The starting design was a helical minibinder of 72 residues, and modelling could not settle how it sat on its target, the small subunit of an aromatic-ring-hydroxylating dioxygenase from Actinomycetes.

Target sequence: MIDVDTGLRTRLLDFLVEESAALDERRYTDWLGLLTDDFVYEVPVPQSREDPGMAQHADGIYLAHESKSFLTMRFTRVDSDYAWAERPAAFIRHFVSNLRVLDAGARDGRWTVGTNVLVARSRLPEATSLSSAGRHDVIVETPDGLRLQHRTVYLDSELPNDSQTSVIY

Starting binder sequence: SQILKDSKQEVLDMARNGLRQFPDSQNLRDLVPLVEAFVADPEDKSDDRFMDYYARAQKYYREGVAERARNQ

Co-folded model of the target and the binder:
């Protein structure tokens, strides 16, 4: 964990708060606008925790590996198809906490930030589900403000269900 | 549109990667030819087929991961 000034920490937190709000409020065009053009979203396969000293997640094997281009199609199509659906989508709520600056690159304007996220998913008559994950985010300064360049999600479930893989953490 | 064309290819790439990683998956063996035909037809612009193939590719990949975990 790197010690950074309070102003930077507040900017990083406010960015992640707005990013989560865009997802929770289904403002997908706004959310996509918070990403760099080369953004990648990755969810590696969780590993067994039988040995506490072992790595929790496997390298190079992913449950999800999605470019900004793919995410754009995924969310603009979902919005179009939702207009024809007679069922409401599930409500999603992100709770983001425990922000740590893990790395500040050799140049100003690029940071790796660790957070914990808890995602509540609710759709009646189903019970509300909760799932937790760790995230490593690469956030960059651009002329238009902060943008998310990379997100790696470390799910805490070894056998994630369909709902967990459809959610952006 | 251009977005649809690029996204059809990305679904195919995801399905093929899944089959490469889980070659014994009957579901992925069945899915890949369907997505190949979908990509090969530039006149097929079905949103329903796109979303179905995307959802199936992701689901079958996850099932392969779960099966591998049970066998370890």
């Amino acid at each position: 964990m790197i010690d950074v000034d309070t102003g930077l920490r507040t900017r990083l937190l406010d960015f992640l708060v707005e990013e989560s709000a865009a997802l929770d409020e289904r403002r997908y065009t706004d959310w996509l606008g918070l990403l760099t053009d080369d953004f990648v979203y990755e969810v590696p396969v969780p590993q067994s925790r039988e040995d506490p000293g072992m790595a929790q997640h496997a390298d190079g094997i992913y449950l999800a590996h999605e470019s900004k281009s793919f995410l754009t199609m995924r969310f603009t199509r979902v919005d179009s198809d939702y207009a024809w659906a007679e069922r409401p989508a599930a409500f999603i709520r992100h709770f983001v906490s425990n922000l740590r600056v893990l790395d500040a690159g050799a140049r100003d304007g690029r940071w790796t930030v660790g957070t914990n996220v808890l995602v509540a998913r609710s759709r009646l008559p189903e019970a509300t589900s909760l799932s937790s994950a760790g995230r490593h985010d690469v956030i960059v300064e651009t002329p238009d403000g902060l943008r998310l360049q990379h997100r790696t999600v470390y799910l805490d479930s070894e056998l994630p269900n369909d709902s967990q893989t459809s959610v952006i953490y | 549109s251009q977005i649809l064309k690029d996204s059809k290819q990305e679904v195919l790439d995801m399905a093929r990667n899944g089959l490469r990683q889980f070659p014994d998956s009957q579901n992925l063996r069945d899915l890949v030819p369907l997505v190949e035909a979908f990509v090969a037809d530039p006149e097929d612009k079905s949103d329903d087929r796109f979303m179905d193939y995307y959802a199936r590719a992701q689901k079958y990949y996850r099932e392969g991961v779960a099966e591998r975990a049970r066998n370890q």

All structures and binding changes here are computational predictions, not experimental observations. Each round made substitutions in the best binder so far, called the reference, and was judged against it.

Round 1 made Asp6Glu in the binder's first helix, where the aspartate had no assignable contacts. The variant ranked about the same, so the starting design remained the reference. Lengthening the acidic side chain by one carbon left the binder's placement unresolved.

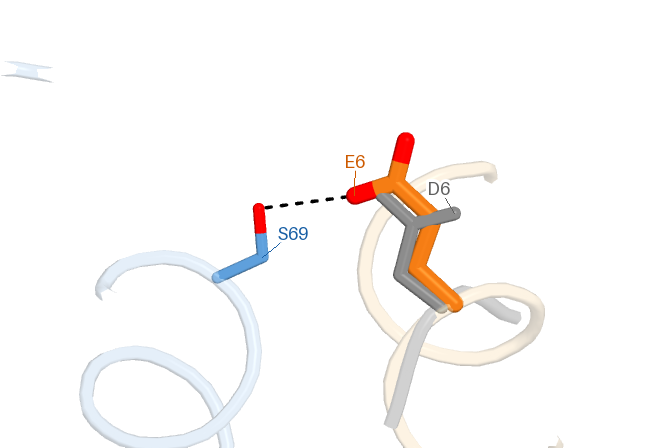
Asp6Glu near target Ser69, with the old binder laid onto the new pose and, as in all close-ups, the old side chain gray, the new one orange and target residues blue. The close-ups each come from a single predicted structure, whose polar contacts are dashed; only those that persist from model to model count as bonds in the text.

Round 2 combined Ser7Arg and Met14Tyr in the first helix with Arg62Thr in the third. None of the old residues had a reliable partner. Predicted affinity was higher, and this design became the reference.

The binder now had a defined position. Arg7 hydrogen-bonded to target Ser67 and Ser69 and lay against Phe70, Tyr14 hydrogen-bonded to the backbone of target Tyr62 and Leu63, and Thr62 rested on target Pro160 and Asn161. Tyrosine offers a hydroxyl that methionine lacks, which may have helped, though this round could not divide the credit.

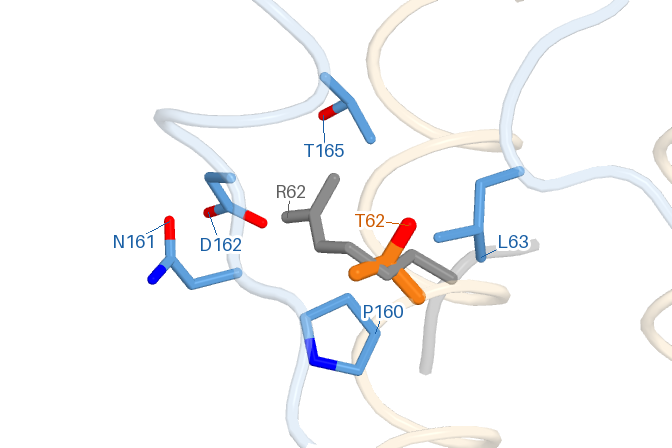
Arg62Thr beside target Pro160, Asn161 and Asp162.

In round 3, the substitutions were Arg7Lys, Arg20Pro and Met51Arg. Arg7 had engaged target Ser67, Ser69 and Phe70, Arg20 had grazed target Asp59, and Met51, in the third helix, had leaned on target Met73 and Arg74. Computed binding went down sharply, and no dependable pose remained. Proline may have disrupted the first helix, or the new arginine may have been repelled by target Arg74.

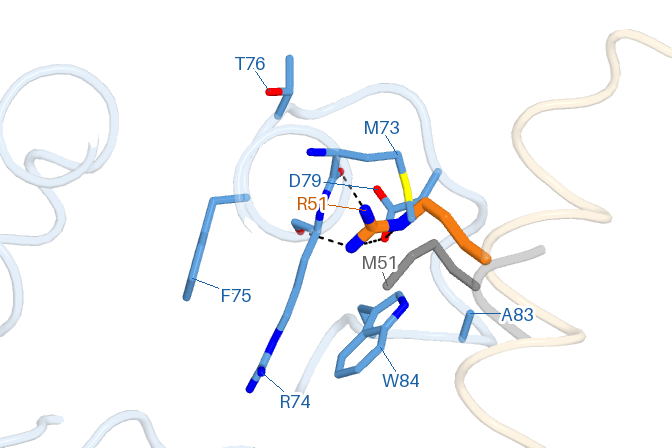
Met51Arg with the target region around Met73 and Arg74.

Round 4 tried Thr62Met alone, replacing the residue that met target Pro160 and Asn161. It ranked worse. The model could no longer place the binder with confidence, perhaps because a long side chain without a hydroxyl suited this spot poorly.

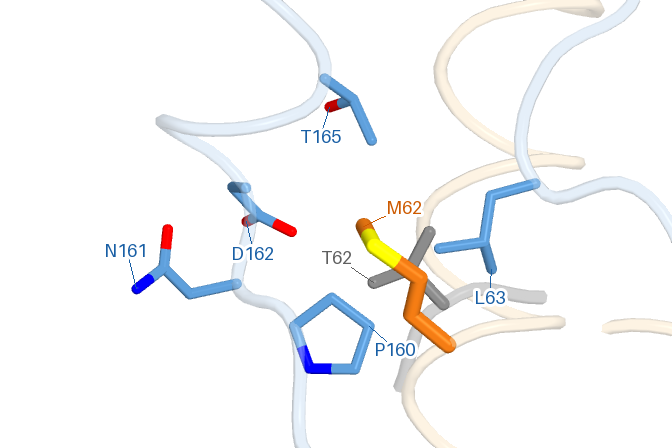
Thr62Met near target Pro160, Asn161 and Thr165.

Round 5 brought together Arg7Gln, Asp48Val and Ala69Ile. Arg7 had hydrogen-bonded to target Ser67 and Ser69. In the third helix, Asp48 had formed a salt bridge with target Arg77, while Ala69 had only brushed target Glu158 and Leu159. The set was predicted to be harmless, but brought no gain and was not kept.

Gln7 bonded to the backbone of target Ser69 and touched Met73, Ile69 reached target Leu159, and Val48 had no lasting partner. Binder Glu10 gained a hydrogen bond to target Ser67, while Tyr14 lost its bond to target Tyr62. Gains and losses may have cancelled.

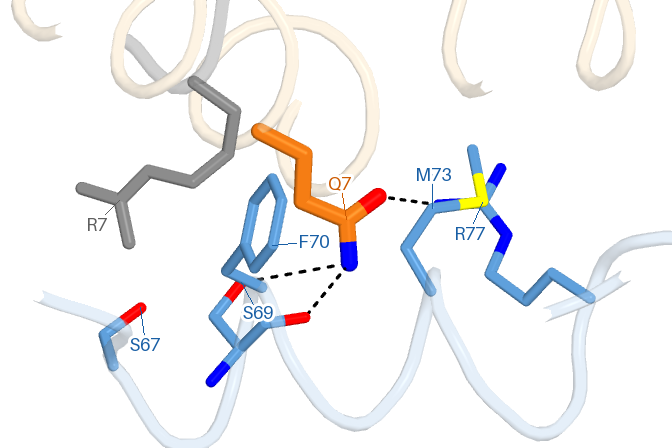
Arg7Gln among target Ser67, Ser69, Phe70 and Met73.

Gln21Ile, Gln58Val and Thr62Val made up round 6. Gln21, in the first helix, had skimmed target Ile61. Gln58, in the third, had hydrogen-bonded to the backbone of target Leu63 and touched Thr165, and Thr62 had sat on target Pro160 and Asn161. Predicted affinity was far lower, with no clear pose. Valine cannot make glutamine's side-chain hydrogen bond, and three nonpolar, beta-branched residues may also have strained the helices.

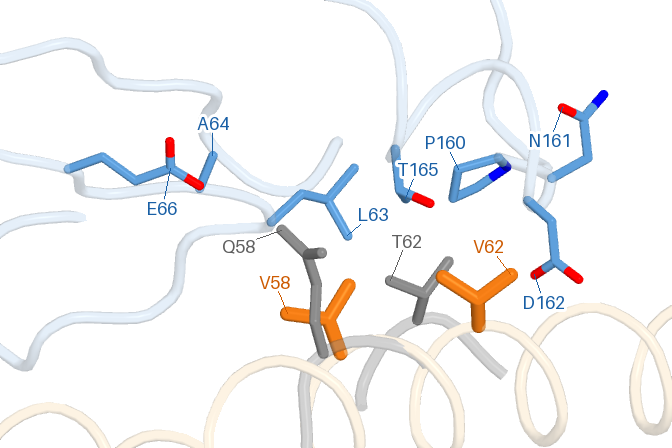
Thr62Val and Gln58Val near target Leu63, Pro160 and Thr165.

Round 7 used Thr62Gly to remove the side chain facing target Pro160 and Asn161. The design ranked far worse, and its placement became uncertain. Glycine offers little packing surface and loosens helices, and either effect could explain the drop.

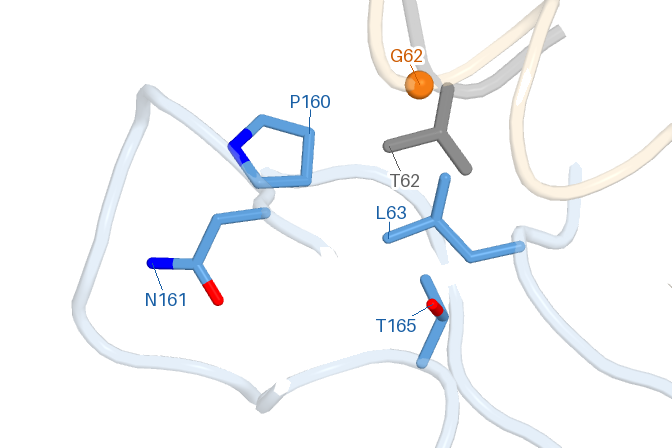
Thr62Gly opposite target Pro160 and Asn161.

Round 8 restored the starting residue at that same contact with Thr62Arg. Computed binding went down, again without a trustworthy pose. Because this reversed just one part of round 2, it showed that threonine had contributed to that gain, possibly through its compact shape.

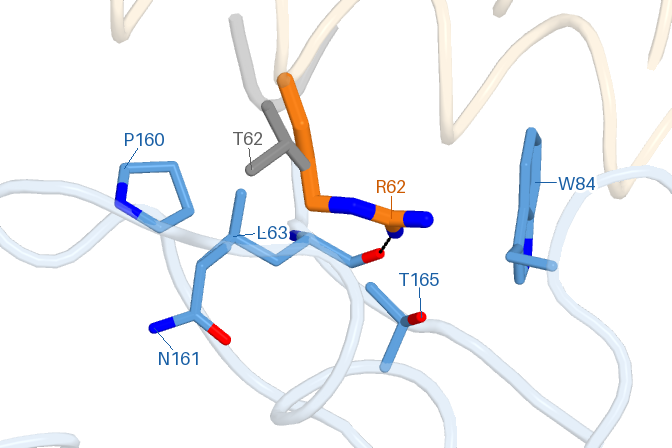
Thr62Arg with target Trp84, Pro160 and Asn161.

Round 9 joined Gln21Ile to Arg68Gln and Arg70Met, both near the end of the third helix. The old contacts were all faint: Gln21 with target Ile61, Arg68 with target Val45 and Gln56, and Arg70 with target Leu159. The combination was predicted to be harmful, and the binder lost its defined position. Such light contacts did not explain the result.

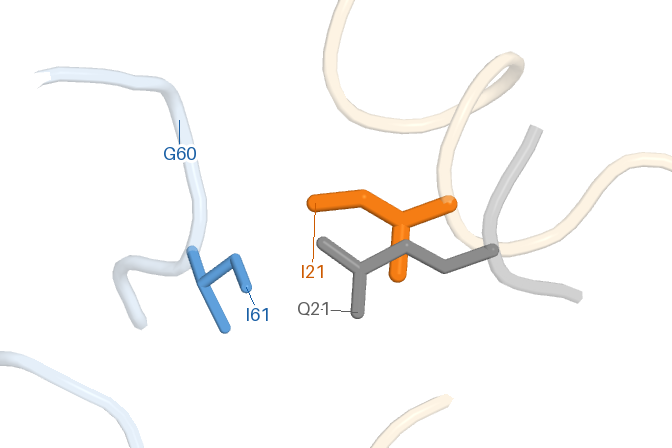
Gln21Ile beside target Gly60 and Ile61.

In round 10, the third helix received Gln58Asn, Val65Met and Ala69Leu. Gln58 had bonded to the backbone of target Leu63, Val65 had nestled among target Val45, Leu63 and Pro160, and Ala69 had lain at the edge of target Glu158 and Leu159. The variant ranked far worse and could not be placed reliably. Asparagine may have been too short for the backbone bond, or methionine too long for valine's niche.

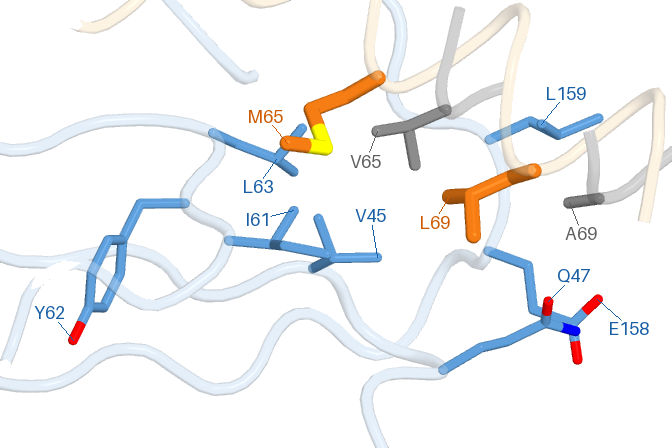
Val65Met and Ala69Leu near target Val45, Leu63 and Leu159.

Round 11 tested Lys59His, Val65Ile and Ala69Arg along the same helix. Lys59 had made a salt bridge with target Asp162, while Val65 and Ala69 had the contacts just described. Predicted affinity was essentially unchanged, and the reference stayed.

His59 hydrogen-bonded to target Asp162, and Ile65 kept target Val45 and Pro160 but not Leu63. Arg69 bonded to the backbone of target Pro46 and Glu158 and touched Ser48. Those added bonds may only have offset the lost salt bridge and packing.

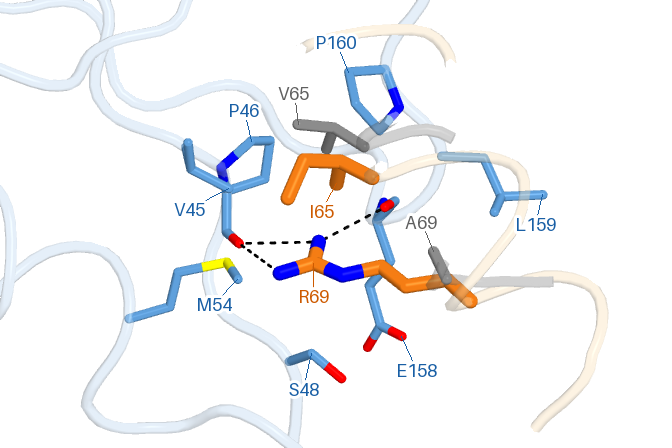
Ala69Arg and Val65Ile with target Val45, Pro46, Glu158 and Pro160.

Round 12 made Asp6Glu, Asp47Leu and Phe50Leu. Asp6 had no consistent partner. Early in the third helix, Asp47 had scarcely reached target Met73 and Arg77, and Phe50 had pressed against target Phe70 and Met73. Computed binding went up, and all three substitutions were carried forward.

Leu47 now packed against target Met73 and Arg77, Leu50 kept target Phe70, and binder Arg7 gained contact with target Met73. Glu6 remained unengaged. A better nonpolar fit along this target helix was a plausible cause, though neither leucine was introduced alone.

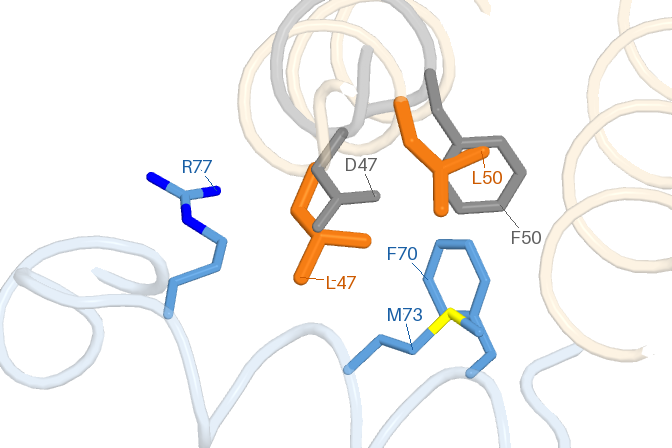
Phe50Leu and Asp47Leu facing target Phe70, Met73 and Arg77.

Round 13 introduced Glu10Thr, Gln58Glu and Tyr61Trp. Glu10 had lightly touched target Ser67, Gln58 had bonded to the backbone of target Leu63, and Tyr61, in the third helix, had covered target Val45, Ile61 and Leu63. Together they were predicted to be very harmful, leaving no credible pose. Glutamate lacks glutamine's hydrogen-bond donor and tryptophan may have been too bulky, but the effects could not be separated.

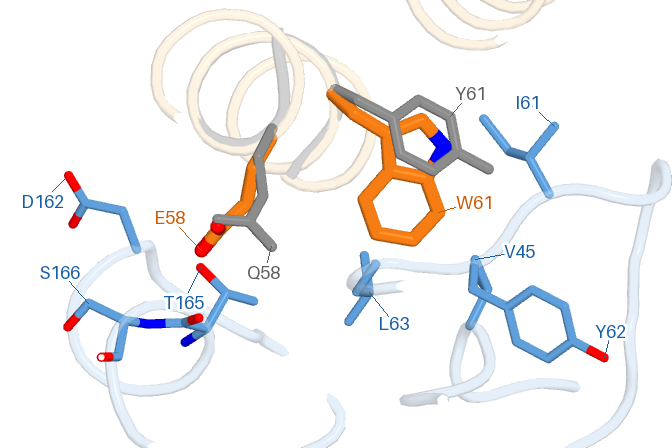
Tyr61Trp and Gln58Glu near target Val45, Ile61 and Leu63, with the variant laid onto the earlier design's pose.

Round 14 repeated Thr62Arg in the updated reference, where threonine still met target Pro160 and Asn161. Predicted affinity was lower. This time the pose held: arginine kept both partners, hydrogen-bonded to target Thr165 and the Pro160 backbone, and formed a salt bridge with target Asp162. Binder Lys59 lost its packing on that aspartate, while Glu10 gained a bond to target Ser67. The extra contacts perhaps failed to repay the cost of confining a long, charged side chain.

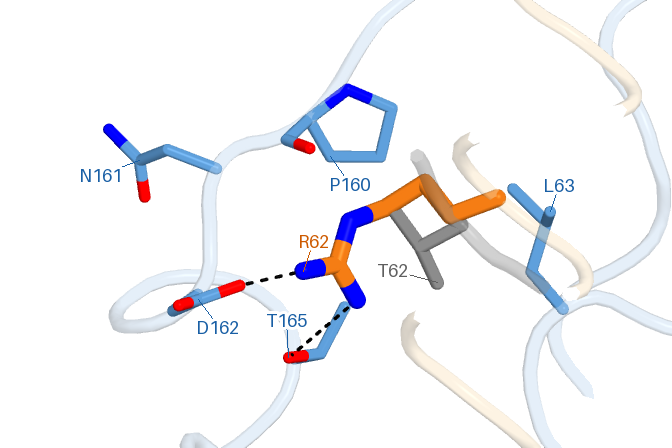
Thr62Arg among target Pro160, Asn161, Asp162 and Thr165.

Round 15 made only Glu10Asn, at the first helix's glancing contact with target Ser67. Computed binding went down steeply. The binder's position was no longer clear, so there were no contacts to explain the loss.

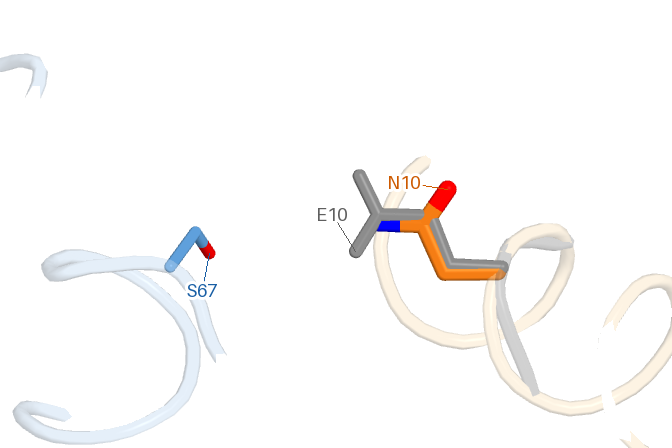
Glu10Asn beside target Ser67, with the variant laid onto the earlier design's pose.

In round 16, Arg7Ala shortened a residue that had hydrogen-bonded to target Ser69 and lain across Phe70 and Met73. The design ranked far better and became the reference.

Ala7 kept both nonpolar contacts. Binder Ile3 now touched target Ser69 and Thr72, and Glu6 took up a hydrogen bond to that serine. Meanwhile, Met51 lost target Met73, and Lys59 lost its salt bridge and packing with target Asp162. A small, helix-favoring residue probably let the first helix settle more snugly.

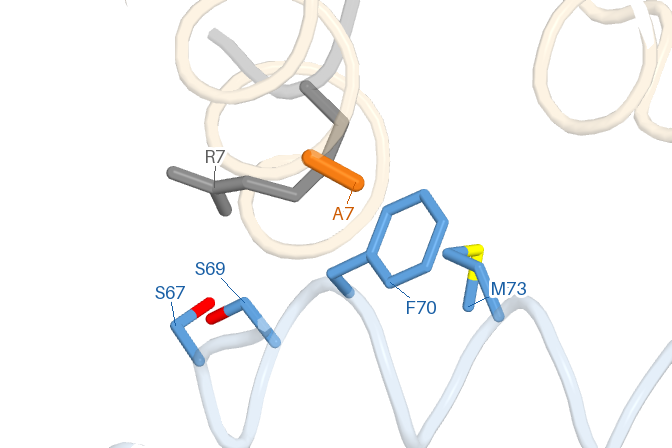
Arg7Ala with target Ser67, Ser69, Phe70 and Met73.

Round 17 returned to Glu10Asn. With Ala7 in place, Glu10 had been lying against target Glu66, Ser67 and Phe70, bonded to that serine's side chain and backbone. The substitution was now predicted to be helpful, and it was kept.

Asn10 preserved those contacts and added a hydrogen bond to the backbone of target His65. Binder Tyr14 gained target Ala64 and Tyr61 bonded to the backbone of target Tyr62, although Val65 lost target Leu159. An amide can both donate and accept hydrogen bonds, which suits an exposed strand. Given round 15, the short asparagine could probably exploit this only once the bulky Arg7 was gone.

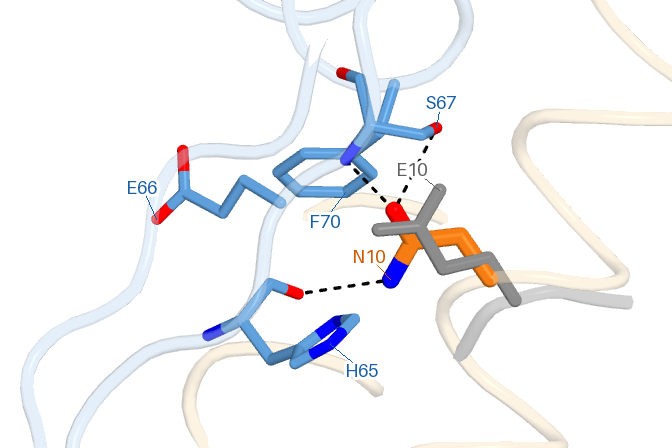
Glu10Asn alongside target His65, Glu66, Ser67 and Phe70.

Round 18 placed Leu50Pro in the third helix, where leucine had touched target Phe70 and Met73. It ranked worse and was dropped. Pro50 kept only Met73, binder Ile3 and Leu47 both lost that methionine, and Asn10 lost packing on target Ser67. New contacts formed from Tyr14 to target Leu63 and from Met51 to target Met73. Proline probably distorted the helix and shifted the surrounding fit.

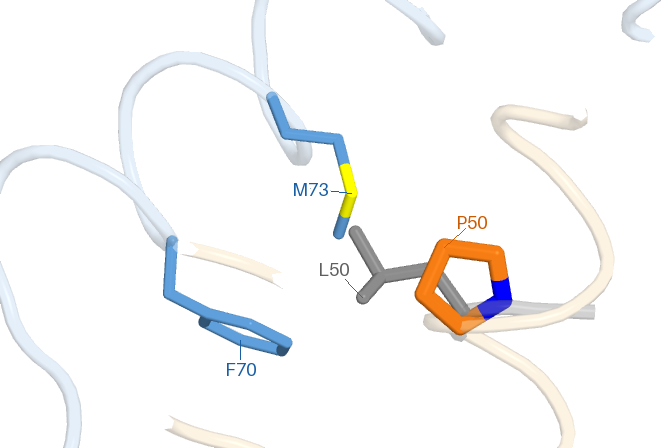
Leu50Pro opposite target Phe70 and Met73.

The best design overall came from round 17 and ranked far better than the start, with a confidently modelled interface. It carried Asp6Glu, Ser7Ala, Glu10Asn, Met14Tyr, Asp47Leu, Phe50Leu and Arg62Thr.

Final binder sequence: SQILKEAKQNVLDYARNGLRQFPDSQNLRDLVPLVEAFVADPEDKSLDRLMDYYARAQKYYTEGVAERARNQ

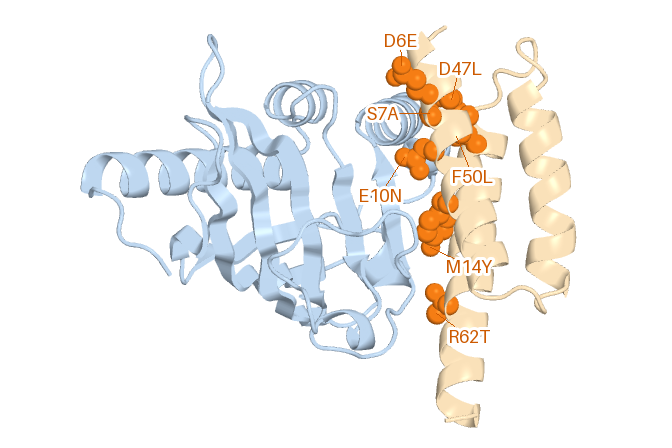
The final complex, with the target pale blue, the binder pale orange and side chains that differ from the start as orange spheres.

Against the target helix bearing Phe70 and Met73, the predictions favored a nonpolar binder surface, made of a small Ala7 surrounded by Ile3, Leu4, Val11, Leu47, Leu50 and Met51. At its rim, Glu6 bonded to target Ser69 and Asp48 paired with target Arg77. Along the target's loop and strand from Asp59 to Ser67, they favored amides and tyrosines that could hydrogen-bond to backbone: binder Asn10, Tyr14, Gln21, Tyr54, Gln58 and Tyr61, with Val65 resting on target Val45 nearby. Many of these roles were inferred from contacts, without a single substitution to test them.

The clearest predicted preferences in the binder were alanine at 7, asparagine at 10 once that alanine was present, and threonine at 62, even though it made no steady contact in the final model. The predictions argued against glycine, methionine or arginine at 62, against pairing Asn10 with Arg7, and against proline in the contacting helices. More tentatively, they favored leaving Gln58 alone, since every combination that replaced it ranked far worse.